# Reading a Nanobody Interface with Thioredoxin

A methionine sits in a surface loop of bacterial thioredoxin, offering a flexible, greasy side chain to any binder that approaches. Nearby lie a tryptophan and an acidic loop. We compare nanobody variants at this site, with both structures and binding effects predicted by computation rather than measured.

Target sequence: MAIQFTDENVNDYIASSRPTLIDCWATWCGPCVRMSPIIDEVAAEFGDKANIGKYNVDEESDLSQQFRIMSIPTILFFKDGKLVDRLAGSQSKATLVDKLNSML

Starting nanobody: QWQLVESGGGLVQAGGSLRLSCTASGFIFTLYNNGWYRQTAGNEREWVALIWRKGRANYADSVKGRFTISRDNAKNTVYLQMNSLKPEDTAVYYCTAVRYDEELGRQIQYWGQGTPVTVSS

Folding the sequences together gives this model.
């Protein structure tokens, strides 16, 4: 199940040794909403191998400010507390899976 | 053809205020997020602020509490209210408009030509 990332919890996931995938979205973003089931599928497929979830830029602010997110969808990939990749726009399941596998 | 035109820059004493404006044309303003960057000679552009198209604002730590970004959709204009100005705020300020273009499958970002701001001590 995809994690609901918030400003209160996200840094704990980023700091972990597991890869962390953060889908930055908002309810008014059509492509974001359409990508949500793909994120849920990836989360189910990876289970406890990775921290996979969604971060609502209308309800939260810390990641948007720290990583200068200016458009959505934006997907951030973290490993060992560091941002290791960043993708703009809609992504396929295959792209997300390939990226995560390279980080295991 | 799209256009972003900044105005409101100039010379101001430290501790003073300026309001920058950026008027957009040639694209659907309400679909874009807007931001301000600034640049000093010999350095990369530094992010200052962003306003999401639905109105939520984000700021760089260096300006938080002193600067306020806002937008007026009826005038296709984004503003940067700069209060308690410091000499280190001296820069050329650039307006930007950005969105994900789903049809093209990529981010689109437009830049203005810049408006210089000088803060004297």

Numbering runs sequentially along each chain, without an antibody scheme, and residues belong to the binder unless assigned to the target. Each trial mutates the reference, the best design so far, which is initially the starting nanobody.

## Trial 1: E102L and Q107I

Problem: Do E102L and Q107I cost us anything in binding?

Solution: Yes, predicted binding falls. In the reference's CDR3, E102 forms a salt bridge with target R34, and Q107 hydrogen-bonds to target S71. Hydrocarbon side chains can do neither, although the variant's pose is uncertain and neither mutation can be blamed alone.

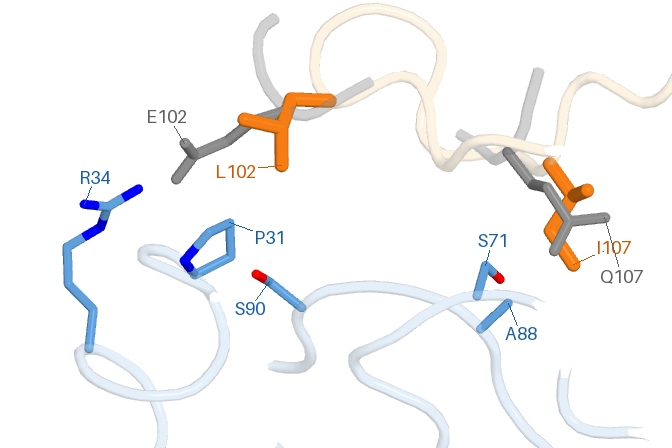
E102L and Q107I near target P31, R34 and S71, with old side chains gray, new ones orange and target residues blue. The close-ups each come from a single predicted structure, whose polar contacts are dashed; only those that persist from model to model count as bonds in the text.

## Trial 2: K54D

Problem: After K54D, how well does this nanobody bind?

Solution: Probably less well than before. K54 in CDR2 rests against target W28. Aspartate's contacts are unresolved, but a short, negative side chain plausibly suits an aromatic ring less than a long, positive one.

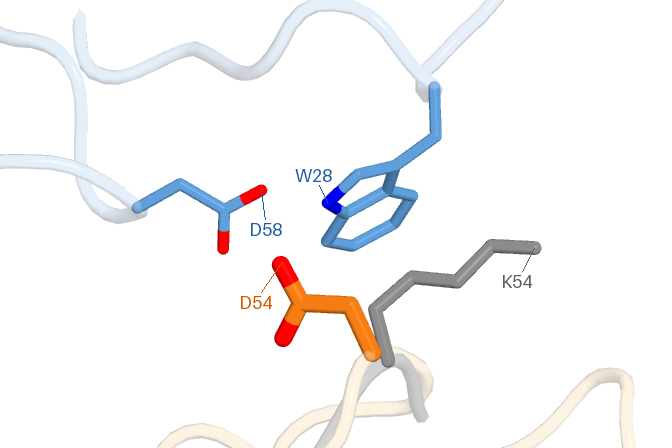
K54D overlaid on the reference pose, beside target W28 and D58.

## Trial 3: R56Y

Problem: With R56Y, does the binder become less sticky toward thioredoxin?

Solution: Yes, it is predicted to be less sticky. R56 in CDR2 hydrogen-bonds to the backbone of target V57, D58 and E60. A rigid ring may fit this acidic loop poorly, though there is no reliable pose to check.

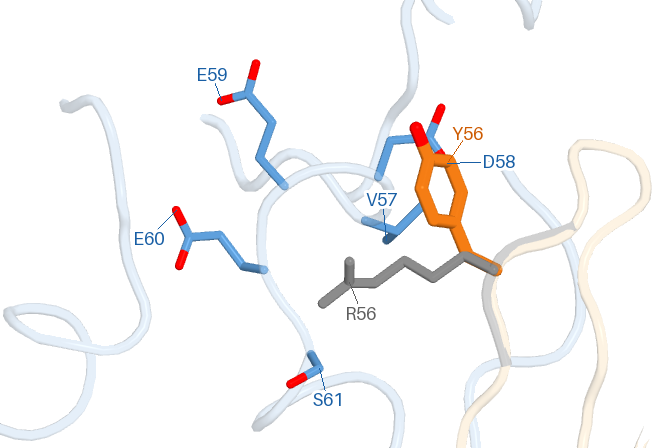
R56Y superimposed on the reference pose, along target V57 to S61.

## Trial 4: N33R

Problem: Could you say whether the binder attaches better after N33R?

Solution: No, it is expected to attach less well. N33 in CDR1 hydrogen-bonds to the backbone of target M70. Arginine may be too long for that close approach, but its placement remains uncertain.

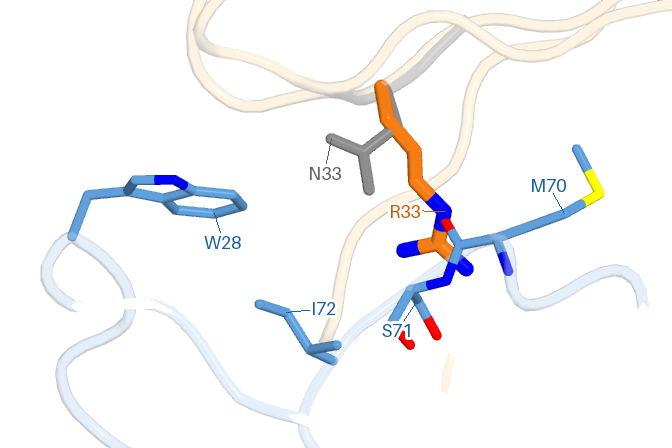
N33R laid onto the reference pose, near target W28, M70 and S71.

## Trial 5: L50I

Problem: Hypothetically, would L50I make binding worse or better?

Solution: Worse, by prediction. L50 in CDR2 lies against target M70. Isoleucine is similarly greasy but branches nearer the backbone, so shape may matter here, although the variant yields no dependable pose.

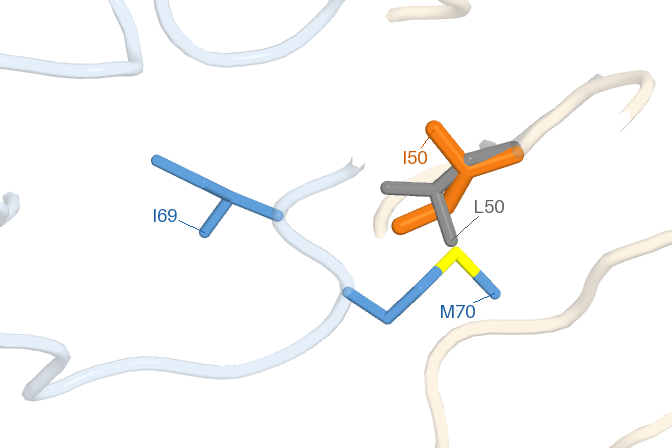
L50I beside target I69 and M70.

## Trial 6: R56N and Q109V

Problem: Pick the word for binding with R56N and Q109V: stronger or weaker?

Solution: Weaker, as computed. One mutation shortens the residue bonding to the target's acidic loop, and the other replaces a CDR3 glutamine that grazes target M70. The new contacts are unclear, and this trial cannot separate the effects.

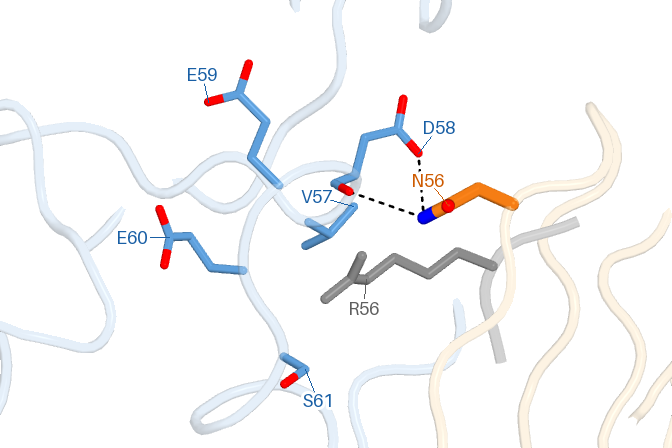
R56N alongside target V57 to S61.

## Trial 7: R56A and N58Y

Problem: Is there a binding cost to R56A with N58Y?

Solution: No, predicted binding roughly holds. Alanine gives up arginine's backbone bonds and only brushes target D58. Whereas N58 lies against target Q65, Y58 bonds to the backbone of target V57 and E60 and meets target S61 and S64.

Elsewhere, binder D61 and K64 gain hydrogen bonds to target Q65, while R53 loses its bond to target W28. Gains and losses plausibly cancel, and the reference stays.

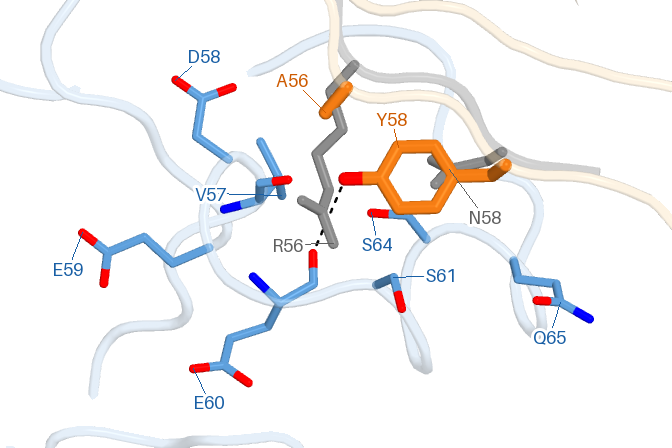
R56A and N58Y with target V57, D58, E60, S61, S64 and Q65.

## Trial 8: R53L and E102Q

Problem: How well does the nanobody bind after R53L and E102Q?

Solution: Probably less well. Leucine lacks the hydrogen-bond donors of R53, which bonds to the backbone of target W28, and glutamine lacks the charge that pairs E102 with target R34. With no trustworthy pose, either mutation could be responsible.

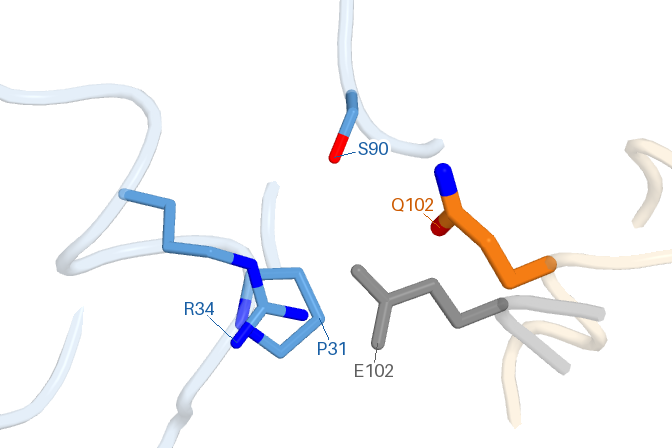
E102Q near target P31, R34 and S90.

## Trial 9: E102Y

Problem: Tell me, if you can: does E102Y make the binder less sticky?

Solution: Yes, less sticky in the prediction. E102 touches target P31 and pairs with target R34. Tyrosine's position is unsettled, so the penalty could reflect lost charge, added bulk or both.

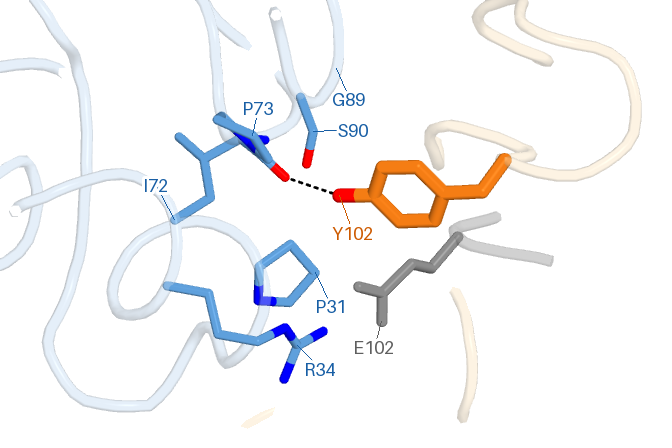
E102Y among target P31, R34, P73 and S90.

## Trial 10: N33I and Y100G

Problem: Would you say the binder attaches better with N33I and Y100G?

Solution: No, modelled attachment weakens. Y100 in CDR3 covers target P31, P73 and G89 and bonds to the backbone of target S90. Glycine removes that ring, while isoleucine removes the amide facing target M70. Either loss could matter, and the complex cannot be placed reliably.

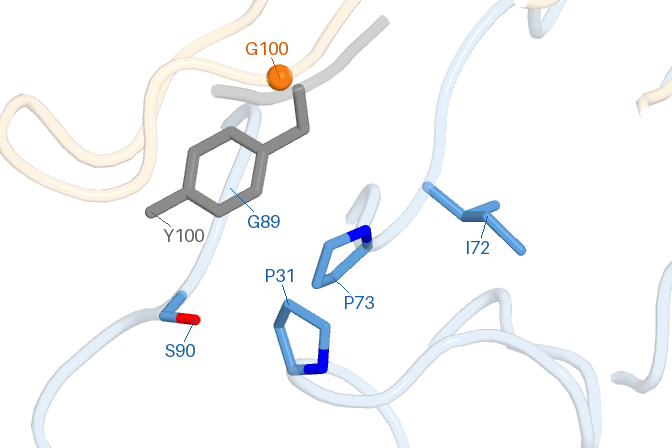
Y100G overlaid on the reference pose, near target P31, P73, G89 and S90.

## Trial 11: W52E and R53N

Problem: Suppose we make W52E and R53N: would binding be worse or better?

Solution: Worse, as predicted, so the starting nanobody remains the reference. W52 in CDR2 nestles among target W28, V57 and I69 through I72. A charge probably suits this largely nonpolar patch poorly, but the pose is uncertain and R53N also alters a partner of target W28.

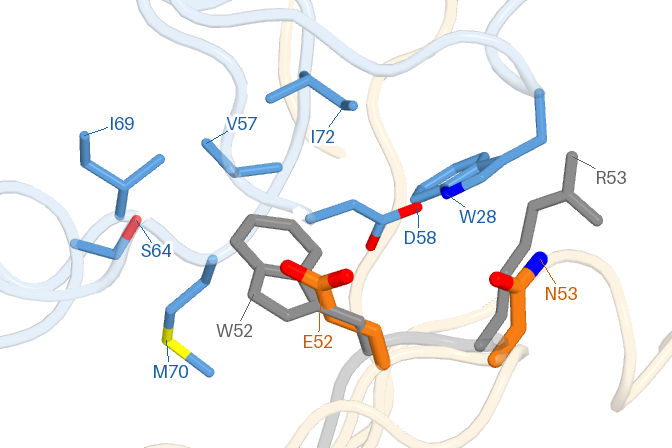
W52E and R53N laid onto the reference pose, with target W28, V57, I69, M70 and I72.

## Trial 12: R53I

Problem: Which word fits binding with R53I: stronger or weaker?

Solution: Stronger, by a large predicted margin. In CDR2, isoleucine gives up arginine's hydrogen bond to the backbone of target W28 but still presses against that residue. Nearby, R56 trades its bond to the backbone of target V57 for one to target S61.

A compact hydrophobic side chain may cover the tryptophan without the cost of pulling a flexible, charged group out of water. R53I enters the reference.

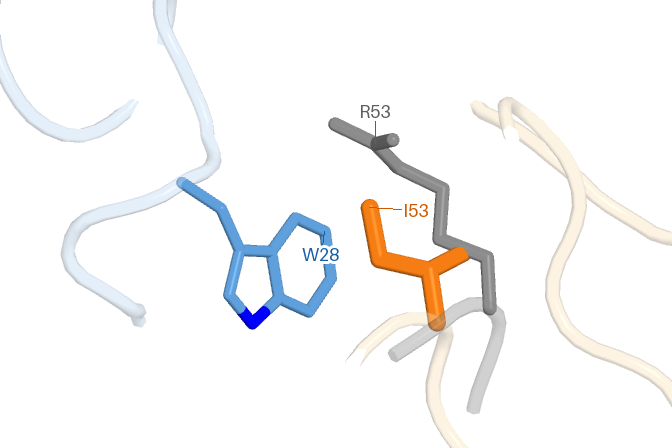
R53I beside target W28.

## Trial 13: L50K

Problem: Does L50K cost us any binding?

Solution: Yes, predicted binding drops sharply. Like leucine, lysine touches target M70, and it adds packing and a backbone hydrogen bond at target I69. R56 regains its bond to target V57 but loses contacts with target E59 and S61. Burying a charge beside nonpolar residues probably costs more than the new bonds repay.

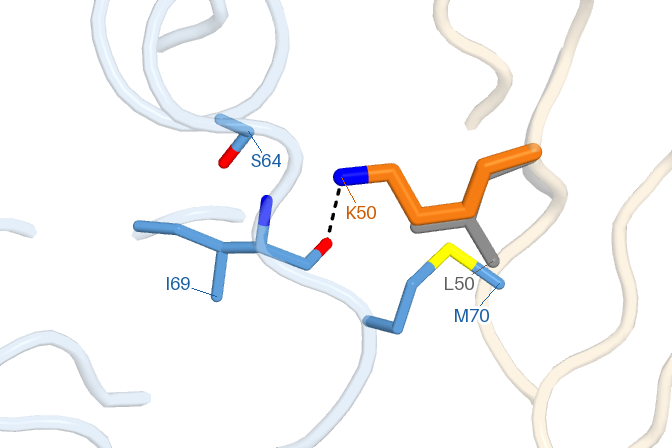
L50K near target S64, I69 and M70.

## Trial 14: A57V and Y100L

Problem: After A57V and Y100L, how well does this binder hold on?

Solution: Probably far less well. Valine enlarges a CDR2 residue that only skims target Q65, while leucine removes the aromatic ring and hydroxyl facing target P31, P73 and S90. No credible pose emerges, and the mutations' separate effects are unknown.

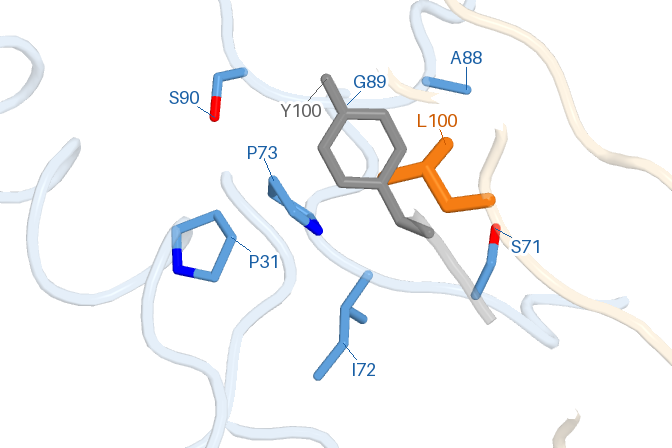
Y100L among target P31, P73, G89 and S90.

## Trial 15: Y59L

Problem: Can you tell me whether Y59L leaves the binder less sticky?

Solution: Yes, far less sticky, as computed. This CDR2 position keeps its backbone hydrogen bond to target Q65, and binder K64 gains a bond to the same residue, while R56 loses contacts with target E59 and S61. These shifts hardly explain so large a drop. Perhaps tyrosine supports the binder's own structure.

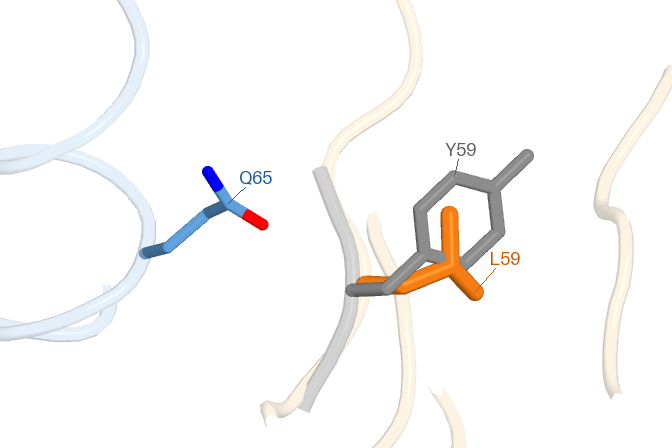
Y59L beside target Q65.

## Trial 16: R56N and Q107E

Problem: Could you say whether R56N with Q107E makes the binder attach better?

Solution: Yes, it is predicted to attach better. N56 keeps arginine's hydrogen bonds to target S61 and the backbone of target E60, and exchanges a backbone bond at target D58 for one at target V57. E107 keeps glutamine's bond to target S71 and adds packing there.

Both mutations join the reference. R56N also appears in the weaker variant of trial 6, with a different partner and background, so neither earns the credit alone.

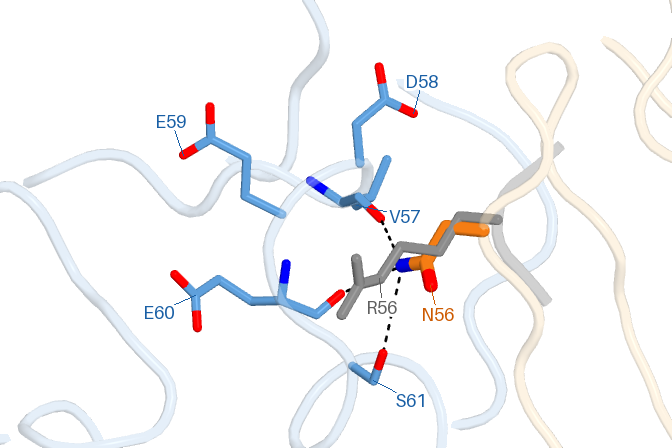
R56N with target V57, D58, E60 and S61.

## Trial 17: G35L

Problem: Hypothetically, would G35L make this a worse binder or a better one?

Solution: Better, according to the prediction. G35 in CDR1 scarcely reaches target M70, whereas leucine sits against it, and framework W47 loses its own contact with that methionine. Leucine plausibly fills space that glycine leaves empty. G35L is carried forward.

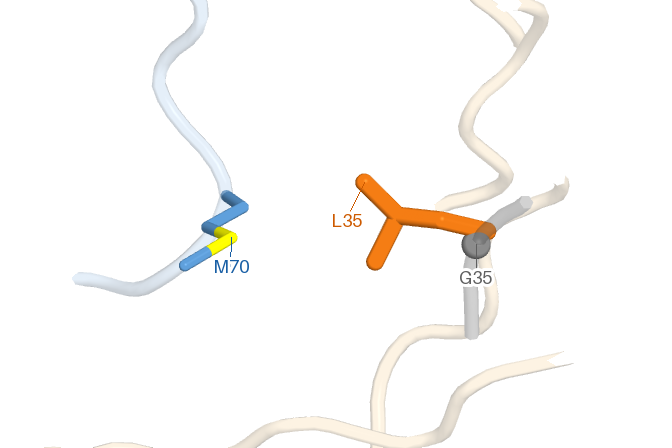
G35L next to target M70.

## Trial 18: W52V and A57T

Problem: Choose the word for binding with W52V and A57T: stronger or weaker?

Solution: Much weaker, as modelled. Valine probably cannot span the patch that W52 covers between target W28 and M70. However, threonine also replaces an alanine at the fringe of target S61 and Q65, and the pose is unresolved, so the cause is not isolated.

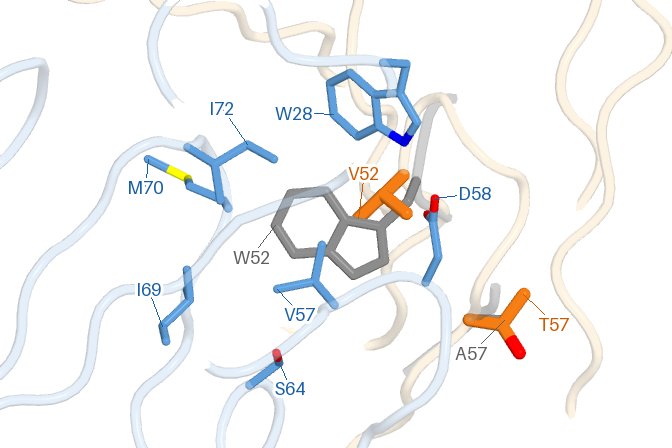
W52V and A57T superimposed on the reference pose, with target W28, V57, I69, M70 and I72.

## What thioredoxin wants from a binder

The best design in the series carries G35L, R53I, R56N and Q107E, and its predicted binding is far better than that of the starting nanobody.

Final sequence: QWQLVESGGGLVQAGGSLRLSCTASGFIFTLYNNLWYRQTAGNEREWVALIWIKGNANYADSVKGRFTISRDNAKNTVYLQMNSLKPEDTAVYYCTAVRYDEELGREIQYWGQGTPVTVSS

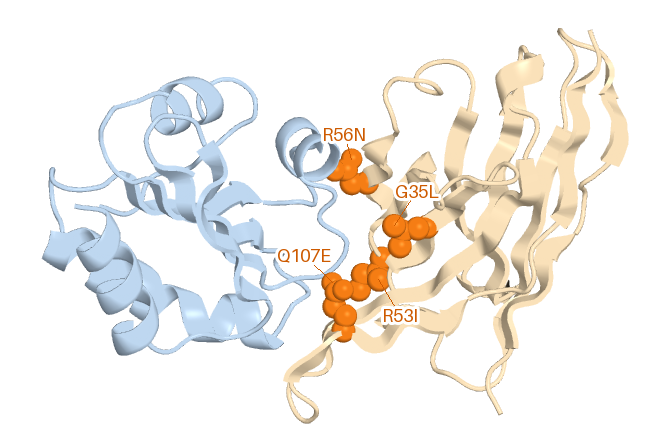
The whole final complex, with the target pale blue, the binder pale orange and side chains that differ from the start as orange spheres.

The predictions favor a largely hydrophobic enclosure for target M70. In the confidently modelled final interface, L35, L50, W52 and V98 surround it, while the small, polar N33 bonds to its backbone. The broad ring of W52 also reaches target W28, where a hydrophobic isoleucine is preferred to arginine at binder position 53, and lysine to aspartate at 54.

Around this core, the predictions favor hydrogen-bonding side chains, with N56 at the target's acidic loop and E107 at target S71 supported as a pair. They also favor keeping tyrosine at 59 and, on evidence from paired mutations, at 100, which ends up against target A88 and G89. Glutamate is preferred at 102, although its final partners are target P31 and S90, so the starting salt bridge may not be the whole reason.

The changes to avoid, by these predictions, are lysine or altered branching at 50, arginine at 33, tyrosine at 56 or 102, and combinations that shrink the aromatic residues at 52 or 100.